Fitting a nanobody around a tryptophan in a DUF971 protein

A tryptophan, with its broad, flat indole ring, is the most distinctive residue of this binding site. It sits on a helix of the target, a DUF971 domain-containing protein from Chitinibacteraceae, and the binder is a nanobody of 121 residues.

Target sequence: MNPVQLELTPKVLRVSWADLRAEFSFPQLRAECRCTECQAAWLQGEKPDIQPGLVVRDITLIGYYAIQLHFSDGHERGIFPWDYLYKLAINH

Starting nanobody: QVQLQESGGGLVQAGGSLRLSCAASGRISNLEAVGWFRQAPGTEREFVAAIDVLFEETYYADSVKGRFTISIDKAKNTVYLQMNSLKPEDTAVYYCAARALSSSGYRYHYWGQGTQVTVSS

Predicted structure:
Amino acid sequence: MNPVQLELTPKVLRVSWADLRAEFSFPQLRAECRCTECQAAWLQGEKPDIQPGLVVRDITLIGYYAIQLHFSDGHERGIFPWDYLYKLAINH
Amino acid sequence: QVQLQESGGGLVQAGGSLRLSCAASGRISNLEAVGWFRQAPGTEREFVAAIDVLFEETYYADSVKGRFTISIDKAKNTVYLQMNSLKPEDTAVYYCAARALSSSGYRYHYWGQGTQVTVSS
Repeated sequence: MNPVQLELTPKVLRVSWADLRAEFSFPQLRAECRCTECQAAWLQGEKPDIQPGLVVRDITLIGYYAIQLHFSDGHERGIFPWDYLYKLAINH
Repeated sequence: QVQLQESGGGLVQAGGSLRLSCAASGRISNLEAVGWFRQAPGTEREFVAAIDVLFEETYYADSVKGRFTISIDKAKNTVYLQMNSLKPEDTAVYYCAARALSSSGYRYHYWGQGTQVTVSS
């Protein structure tokens, strides 16, 4: 489900769909990264190492289905499909 | 709210095989991940293998990779651990663990009672 609006602020990512608006904090987005390395750590039950003051520096559109988030800790492999973000919004 | 019950443990000679089962009391599709952990006396509990329920992606500890296989049967609400080429070092109590749908947790929230695996030389 593709959003109608995307806004990156200094503290949150705002995503708006026709039926739902959500704000995601940057620590939340970093903890929900599902790249290969983050998925492996998540499956092992490892505590994520989220630095204080973490921000998203930039966003890259990936086709029409996802965004890539560029985190200030240097982690840039995180691909967030719109459907995944929607699922995060309705589940918390 | 989910109960996990392990079965299939026992005594086996080195080089042998066992298959562990972890039966869930609720719908396993409501879980995010199911994993196996083990603990030998005098050691810390260690990760063995896990499967992401939705995508069925798997991950293994280096010490078991190539010998153990985790799988899921969603229709039977059961996760399996096929253990081949067993070594005495694999002797431990094996625990099934699960993570429910949660946005904030990195921990496995539900744990079985454990099943003993003993590998003799």

Numbering runs sequentially along each chain, with no antibody scheme. Every structure and binding effect here is computed, and none has been measured.

The tryptophan is W42, and at the start it meets the nanobody's E32, A33 and R99. Just along the target helix, L43 and Q44 lie against the nanobody's A50 and F47 respectively, with Y59 of CDR2 covering both. Each mutant is built on the best design so far, the template, and compared with it.

The first mutant combines E32M in CDR1 with Y106D in CDR3, and the modelled interface deteriorates. In the template, E32 rests against the target's W42, while Y106 lies along the target loop E46, K47 and P48. The mutant cannot be placed reliably, so its contacts are unknown. Aspartate gives up a broad ring and could bring negative charge near E46, but either mutation may be responsible.

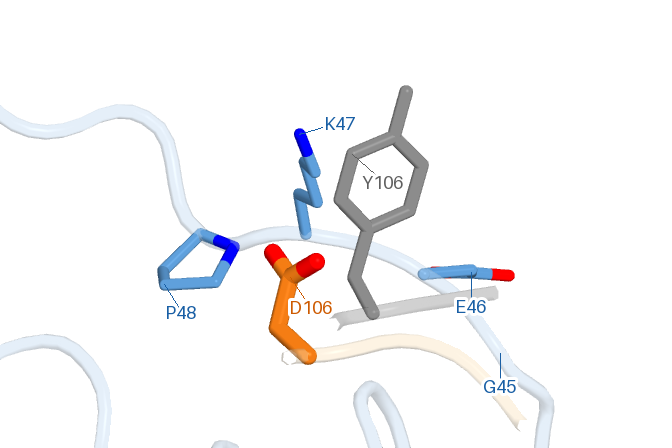
Y106D beside the target's E46, K47 and P48, with the old side chain gray, the new one orange and target residues blue. Dashes in these pictures mark polar contacts in a single prediction; the text goes by what most predictions agree on, which may be fewer bonds.

With R99Q and S103T, both in CDR3, the nanobody is less likely to bind, by the model. R99 lies against the target's W42 and hydrogen bonds to its backbone, while S103 touches the target's H92. Glutamine is shorter than arginine and uncharged, and threonine adds a branch, but with no dependable structure the effects cannot be separated.

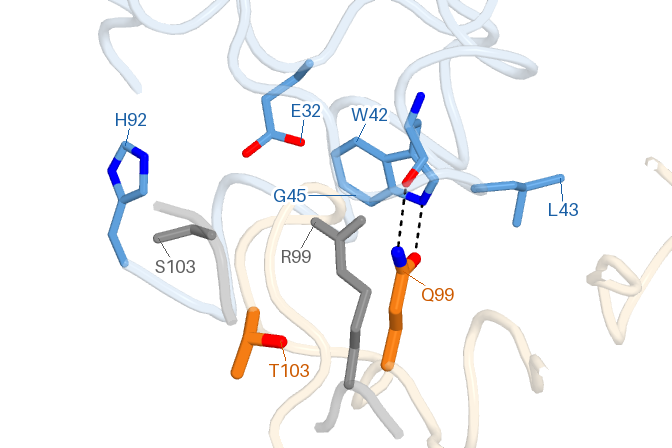
R99Q and S103T with the target's E32, W42, L43, G45 and H92.

Pairing I51T in CDR2 with Y108I in CDR3 makes the modelled interface deteriorate. I51 only grazes the target's L43, whereas Y108 covers L43 and G45 and hydrogen bonds to the L43 backbone. Isoleucine has neither ring nor hydroxyl, a plausible cost, though the mutant's placement is too uncertain to confirm it.

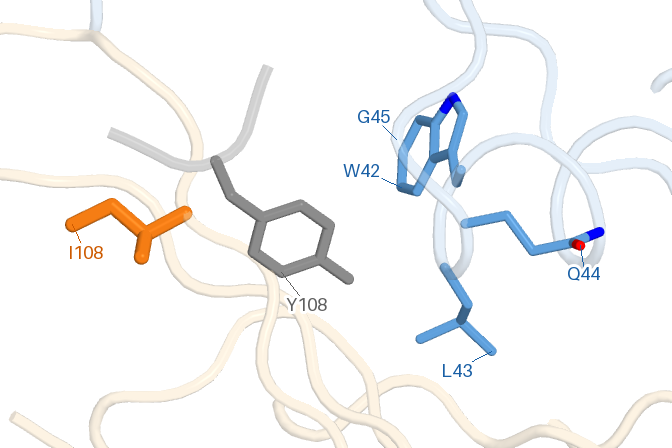
Y108I with the target's W42, L43, Q44 and G45.

L54Q in CDR2 together with Y108W lowers the predicted likelihood of binding. L54 just brushes the target's K87. Tryptophan keeps position 108 aromatic, but its bulk and differently placed donor may not suit the spot beside the target's L43. No trustworthy arrangement emerges to test that idea.

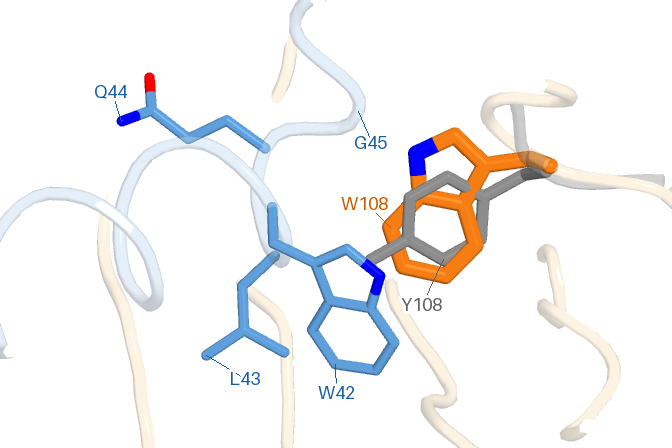
Y108W, overlaid on the template's pose, with the target's W42, L43, Q44 and G45.

Y106W and Y108I come next, and the modelled interface deteriorates. Both tyrosines lining the target stretch from L43 to P48 are replaced at once, and the model finds no convincing fit. Keeping a ring at 106 is not enough in this combination.

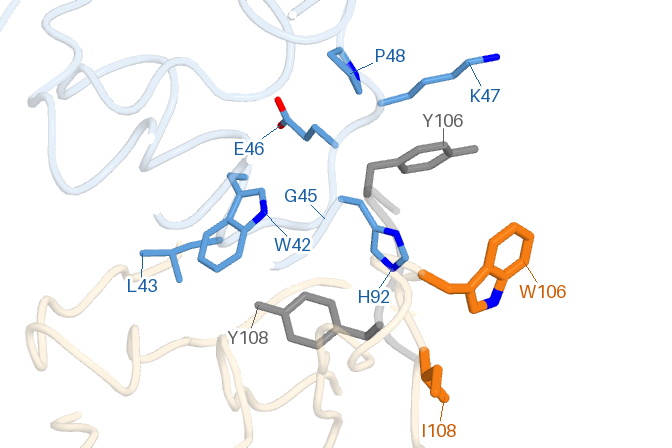
Y106W and Y108I, overlaid on the template's pose, with the target's W42, L43, G45 to P48 and H92.

The CDR2 pair D52E and L54P leaves the nanobody less likely to bind, by the model. D52 hydrogen bonds to the target's Q39 in the template. Glutamate pushes the same charge farther out and proline constrains the backbone, so either might disturb the loop. The new contacts remain unresolved.

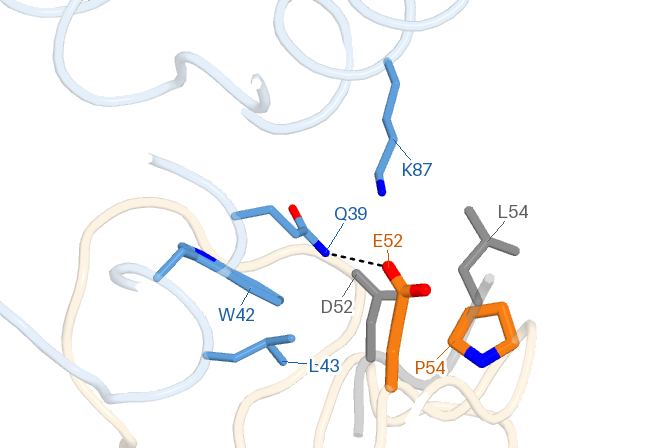
D52E and L54P with the target's Q39, W42, L43 and K87.

With E32K alone, the modelled interface improves greatly. The lysine still lies against the target's W42 and adds a salt bridge to the target's own E32, which happens to share its number. Replacing an acid with a base probably turns repulsion into attraction. The whole nanobody shifts: D52 trades its hydrogen bond to the target's Q39 for a salt bridge with R34 and contact with W42, and L54 reaches the target's P81. This mutant becomes the template.

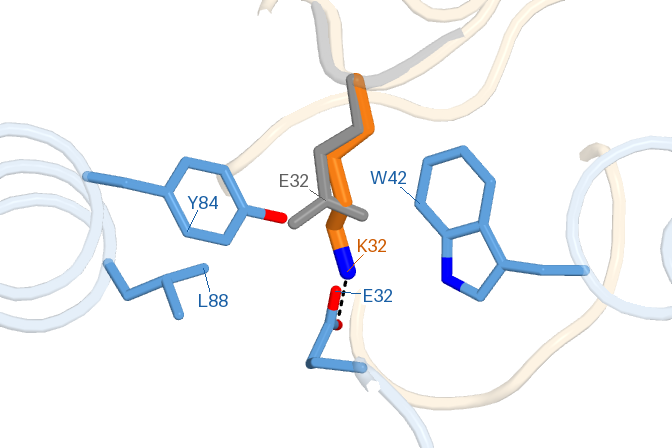
E32K, with the two binders superimposed, and the target's E32, W42, Y84 and L88.

R99T makes the nanobody far less likely to bind, by the model. As a lone mutation, it ties the loss to position 99. The mutant has no reliable placement, but a short, branched threonine presumably cannot both cover the target's W42 and reach its backbone as arginine does.

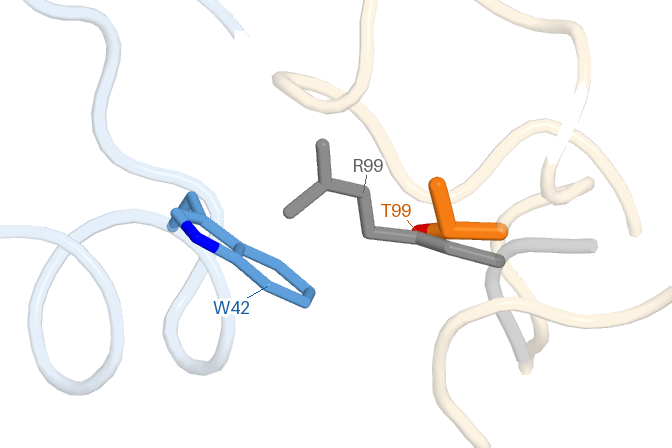
R99T beside the target's W42.

Under A33L in CDR1 and Y106E, the modelled interface deteriorates sharply. A33 sits against the target's W42, where leucine may be too large, and glutamate at 106 swaps a ring for an acid near the target's E46. Both explanations are tentative, since the model cannot settle on a structure.

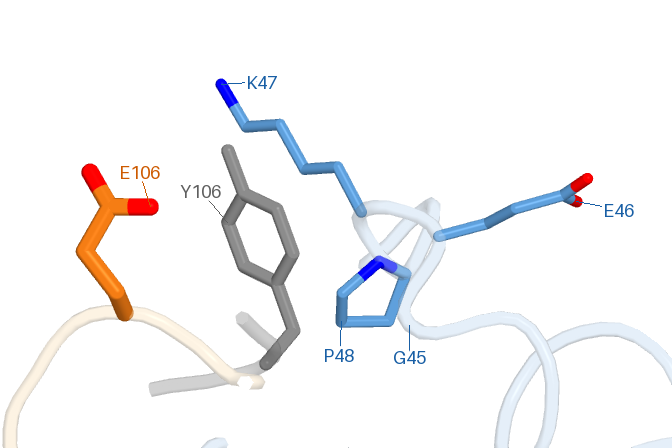
Y106E, overlaid on the template's pose, with the target's G45, E46, K47 and P48.

E57G in CDR2 and H109D in CDR3 together improve the modelled interface. Position 57 only skims the target's Q39 and L43, before and after, and neither residue at 109 makes lasting contact. The contacts do not explain the gain, and neither mutation can be credited alone. Both join the template.

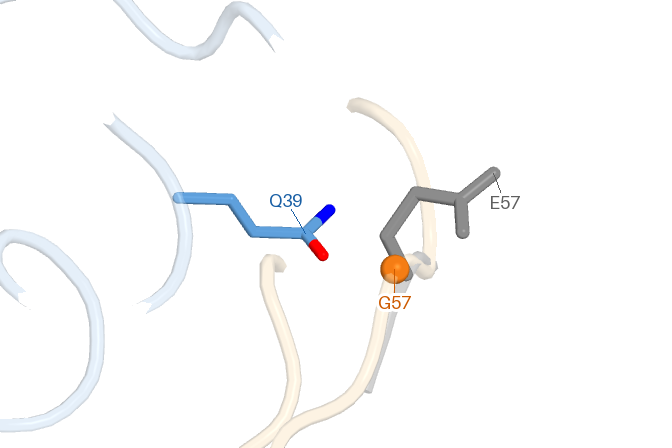
E57G near the target's Q39.

R107K in CDR3 leaves the modelled interface essentially unchanged. The arginine has no persistent partner, and the lysine only grazes the target's G45. Exchanging positive side chains at the periphery seems to matter little, and the template keeps R107.

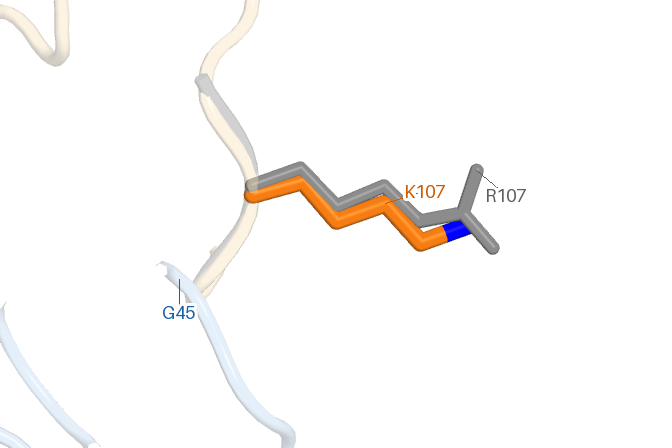
R107K near the target's G45.

Carrying K32S and R99N, the nanobody is much less likely to bind, by the model. Serine still touches the target's W42 but loses the salt bridge to E32, while asparagine hardly reaches W42 and drops the backbone hydrogen bond. Elsewhere, D52 regains the target's Q39, and F55 meets the target's Y84 as L101 of CDR3 leaves it. These new contacts apparently cannot make up for the losses.

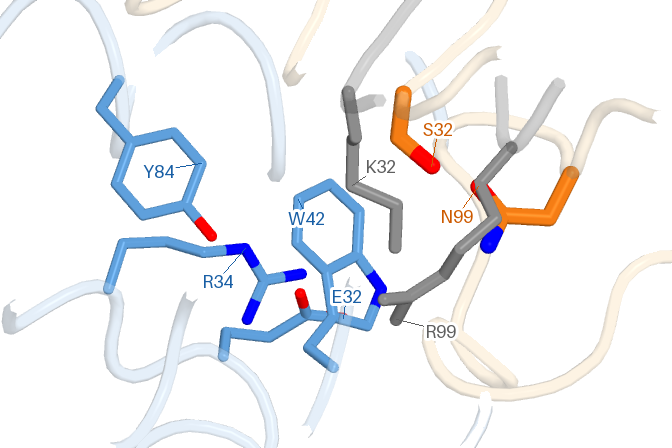
K32S and R99N with the target's E32, R34, W42 and Y84.

L54F and E56G both fall in CDR2, and the modelled interface improves. Leucine at 54 touches the target's P81 and Y84; phenylalanine keeps these and extends to D83 and K87, while neighbouring F55 also settles against Y84. A larger ring plausibly suits this surface of proline, tyrosine and lysine. Position 56 has no stable contact either way, though glycine could help the loop adjust, so the credit stays with the pair. Both are carried forward.

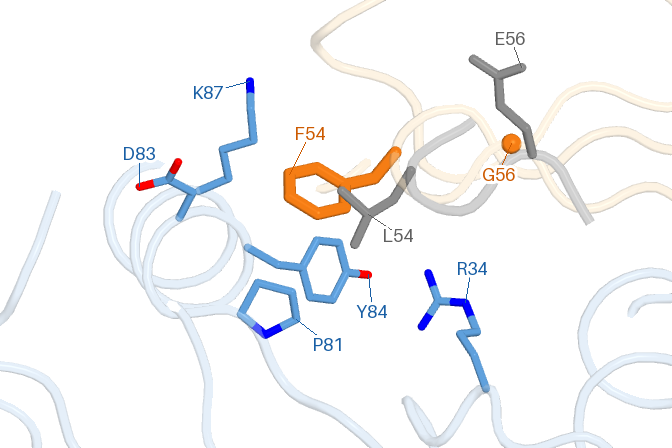
L54F and E56G with the target's R34, P81, D83, Y84 and K87.

The combination of R99K and Y108F is less likely to bind, by the model. Lysine preserves both the contact with the target's W42 and the backbone hydrogen bond. Phenylalanine, lacking the hydroxyl, loses the hydrogen bond to the target's L43 and the contact with G45. Farther off, K32 comes close to the target's like-charged R34, D52 loses its salt bridge there, and L101 leaves the target's Y84. Hydrogen bonds do form from D52 and Y59 to the target's Q39 and Q44 respectively. The missing hydroxyl is a reasonable suspect, but it is not tested alone.

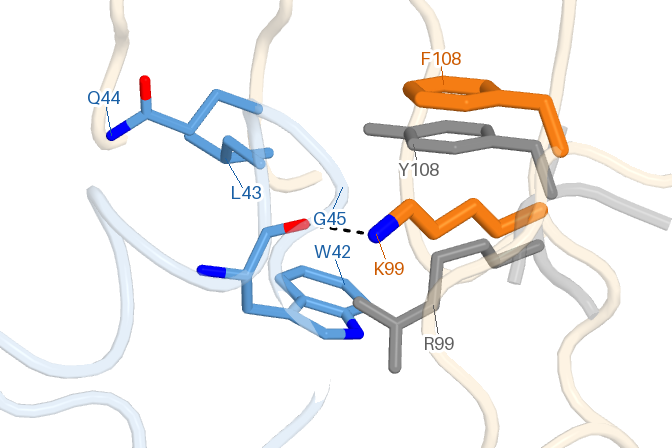
R99K and Y108F with the target's W42, L43, Q44 and G45.

After S29N in CDR1, the predicted likelihood of binding holds about steady. Both small polar residues make only glancing contact with the target's K87, so S29 stays.

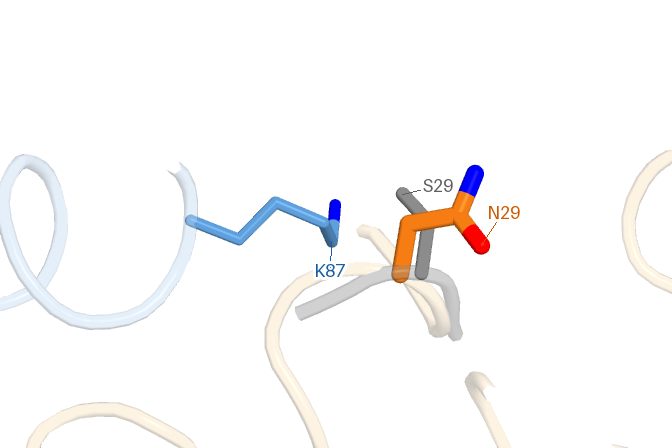
S29N near the target's K87.

R99M causes the modelled interface to deteriorate steeply. Methionine still lies against the target's W42, but it has no positive charge and cannot donate the hydrogen bond to the backbone. L101 again leaves the target's Y84, and hydrogen bonds from D52 to the target's Q39 and from the S29 backbone to K87 do not compensate. Nonpolar contact alone appears insufficient at 99.

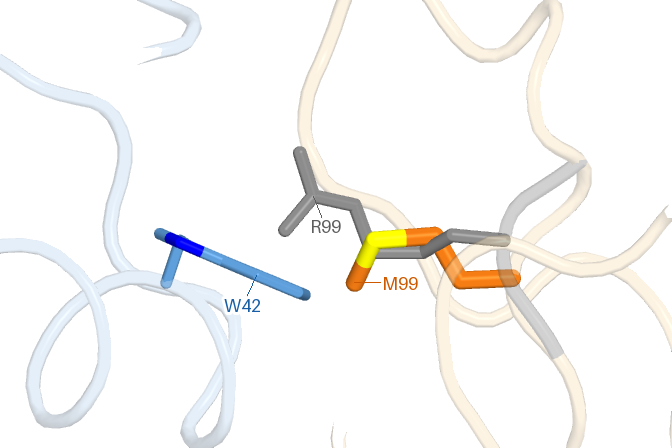
R99M beside the target's W42.

The best design carries E32K, L54F, E56G, E57G and H109D. By the model it is far more likely to bind than the start, and its interface is predicted with confidence.

Final nanobody: QVQLQESGGGLVQAGGSLRLSCAASGRISNLKAVGWFRQAPGTEREFVAAIDVFFGGTYYADSVKGRFTISIDKAKNTVYLQMNSLKPEDTAVYYCAARALSSSGYRYDYWGQGTQVTVSS

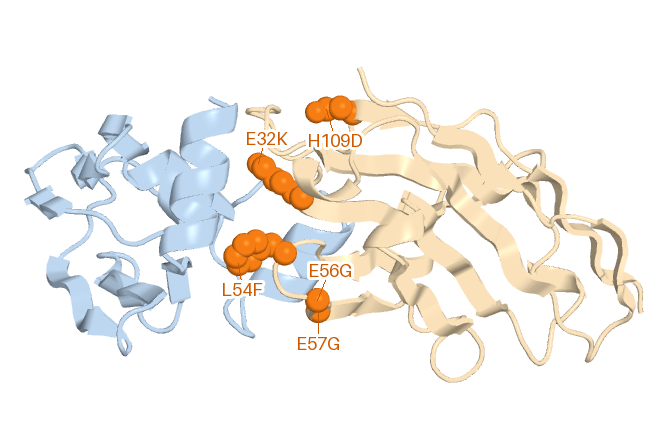
The final complex, with the target pale blue, the nanobody pale orange and side chains that differ from the start as orange spheres.

The predictions favor a binder that surrounds the target's W42 and pairs with the charges nearby. That means lysine at 32 facing the target's E32, aspartate at 52 facing R34, and probably a small residue at 33. Position 99 wants a long, positive hydrogen bond donor, with arginine the best supported. Threonine and methionine each cost heavily there, while lysine keeps the local contacts but is tried only in a pair that fares worse.

Beside this centre, the favored design puts F54, F55 and L101 around the target's Y84, and F47, A50 and Y59 over the helix bearing L43 and Q44. Tyrosine at 108 bonds to the target's L43 backbone, and tyrosine at 106 covers the loop from E46 to P48. Every mutant replacing either fares worse, though always with a second mutation present. Peripheral positions 29 and 107 tolerate the conservative swaps tried. The predictions argue against an acid at 32, a short or purely nonpolar side chain at 99 and, more tentatively, giving up either tyrosine at 106 or 108.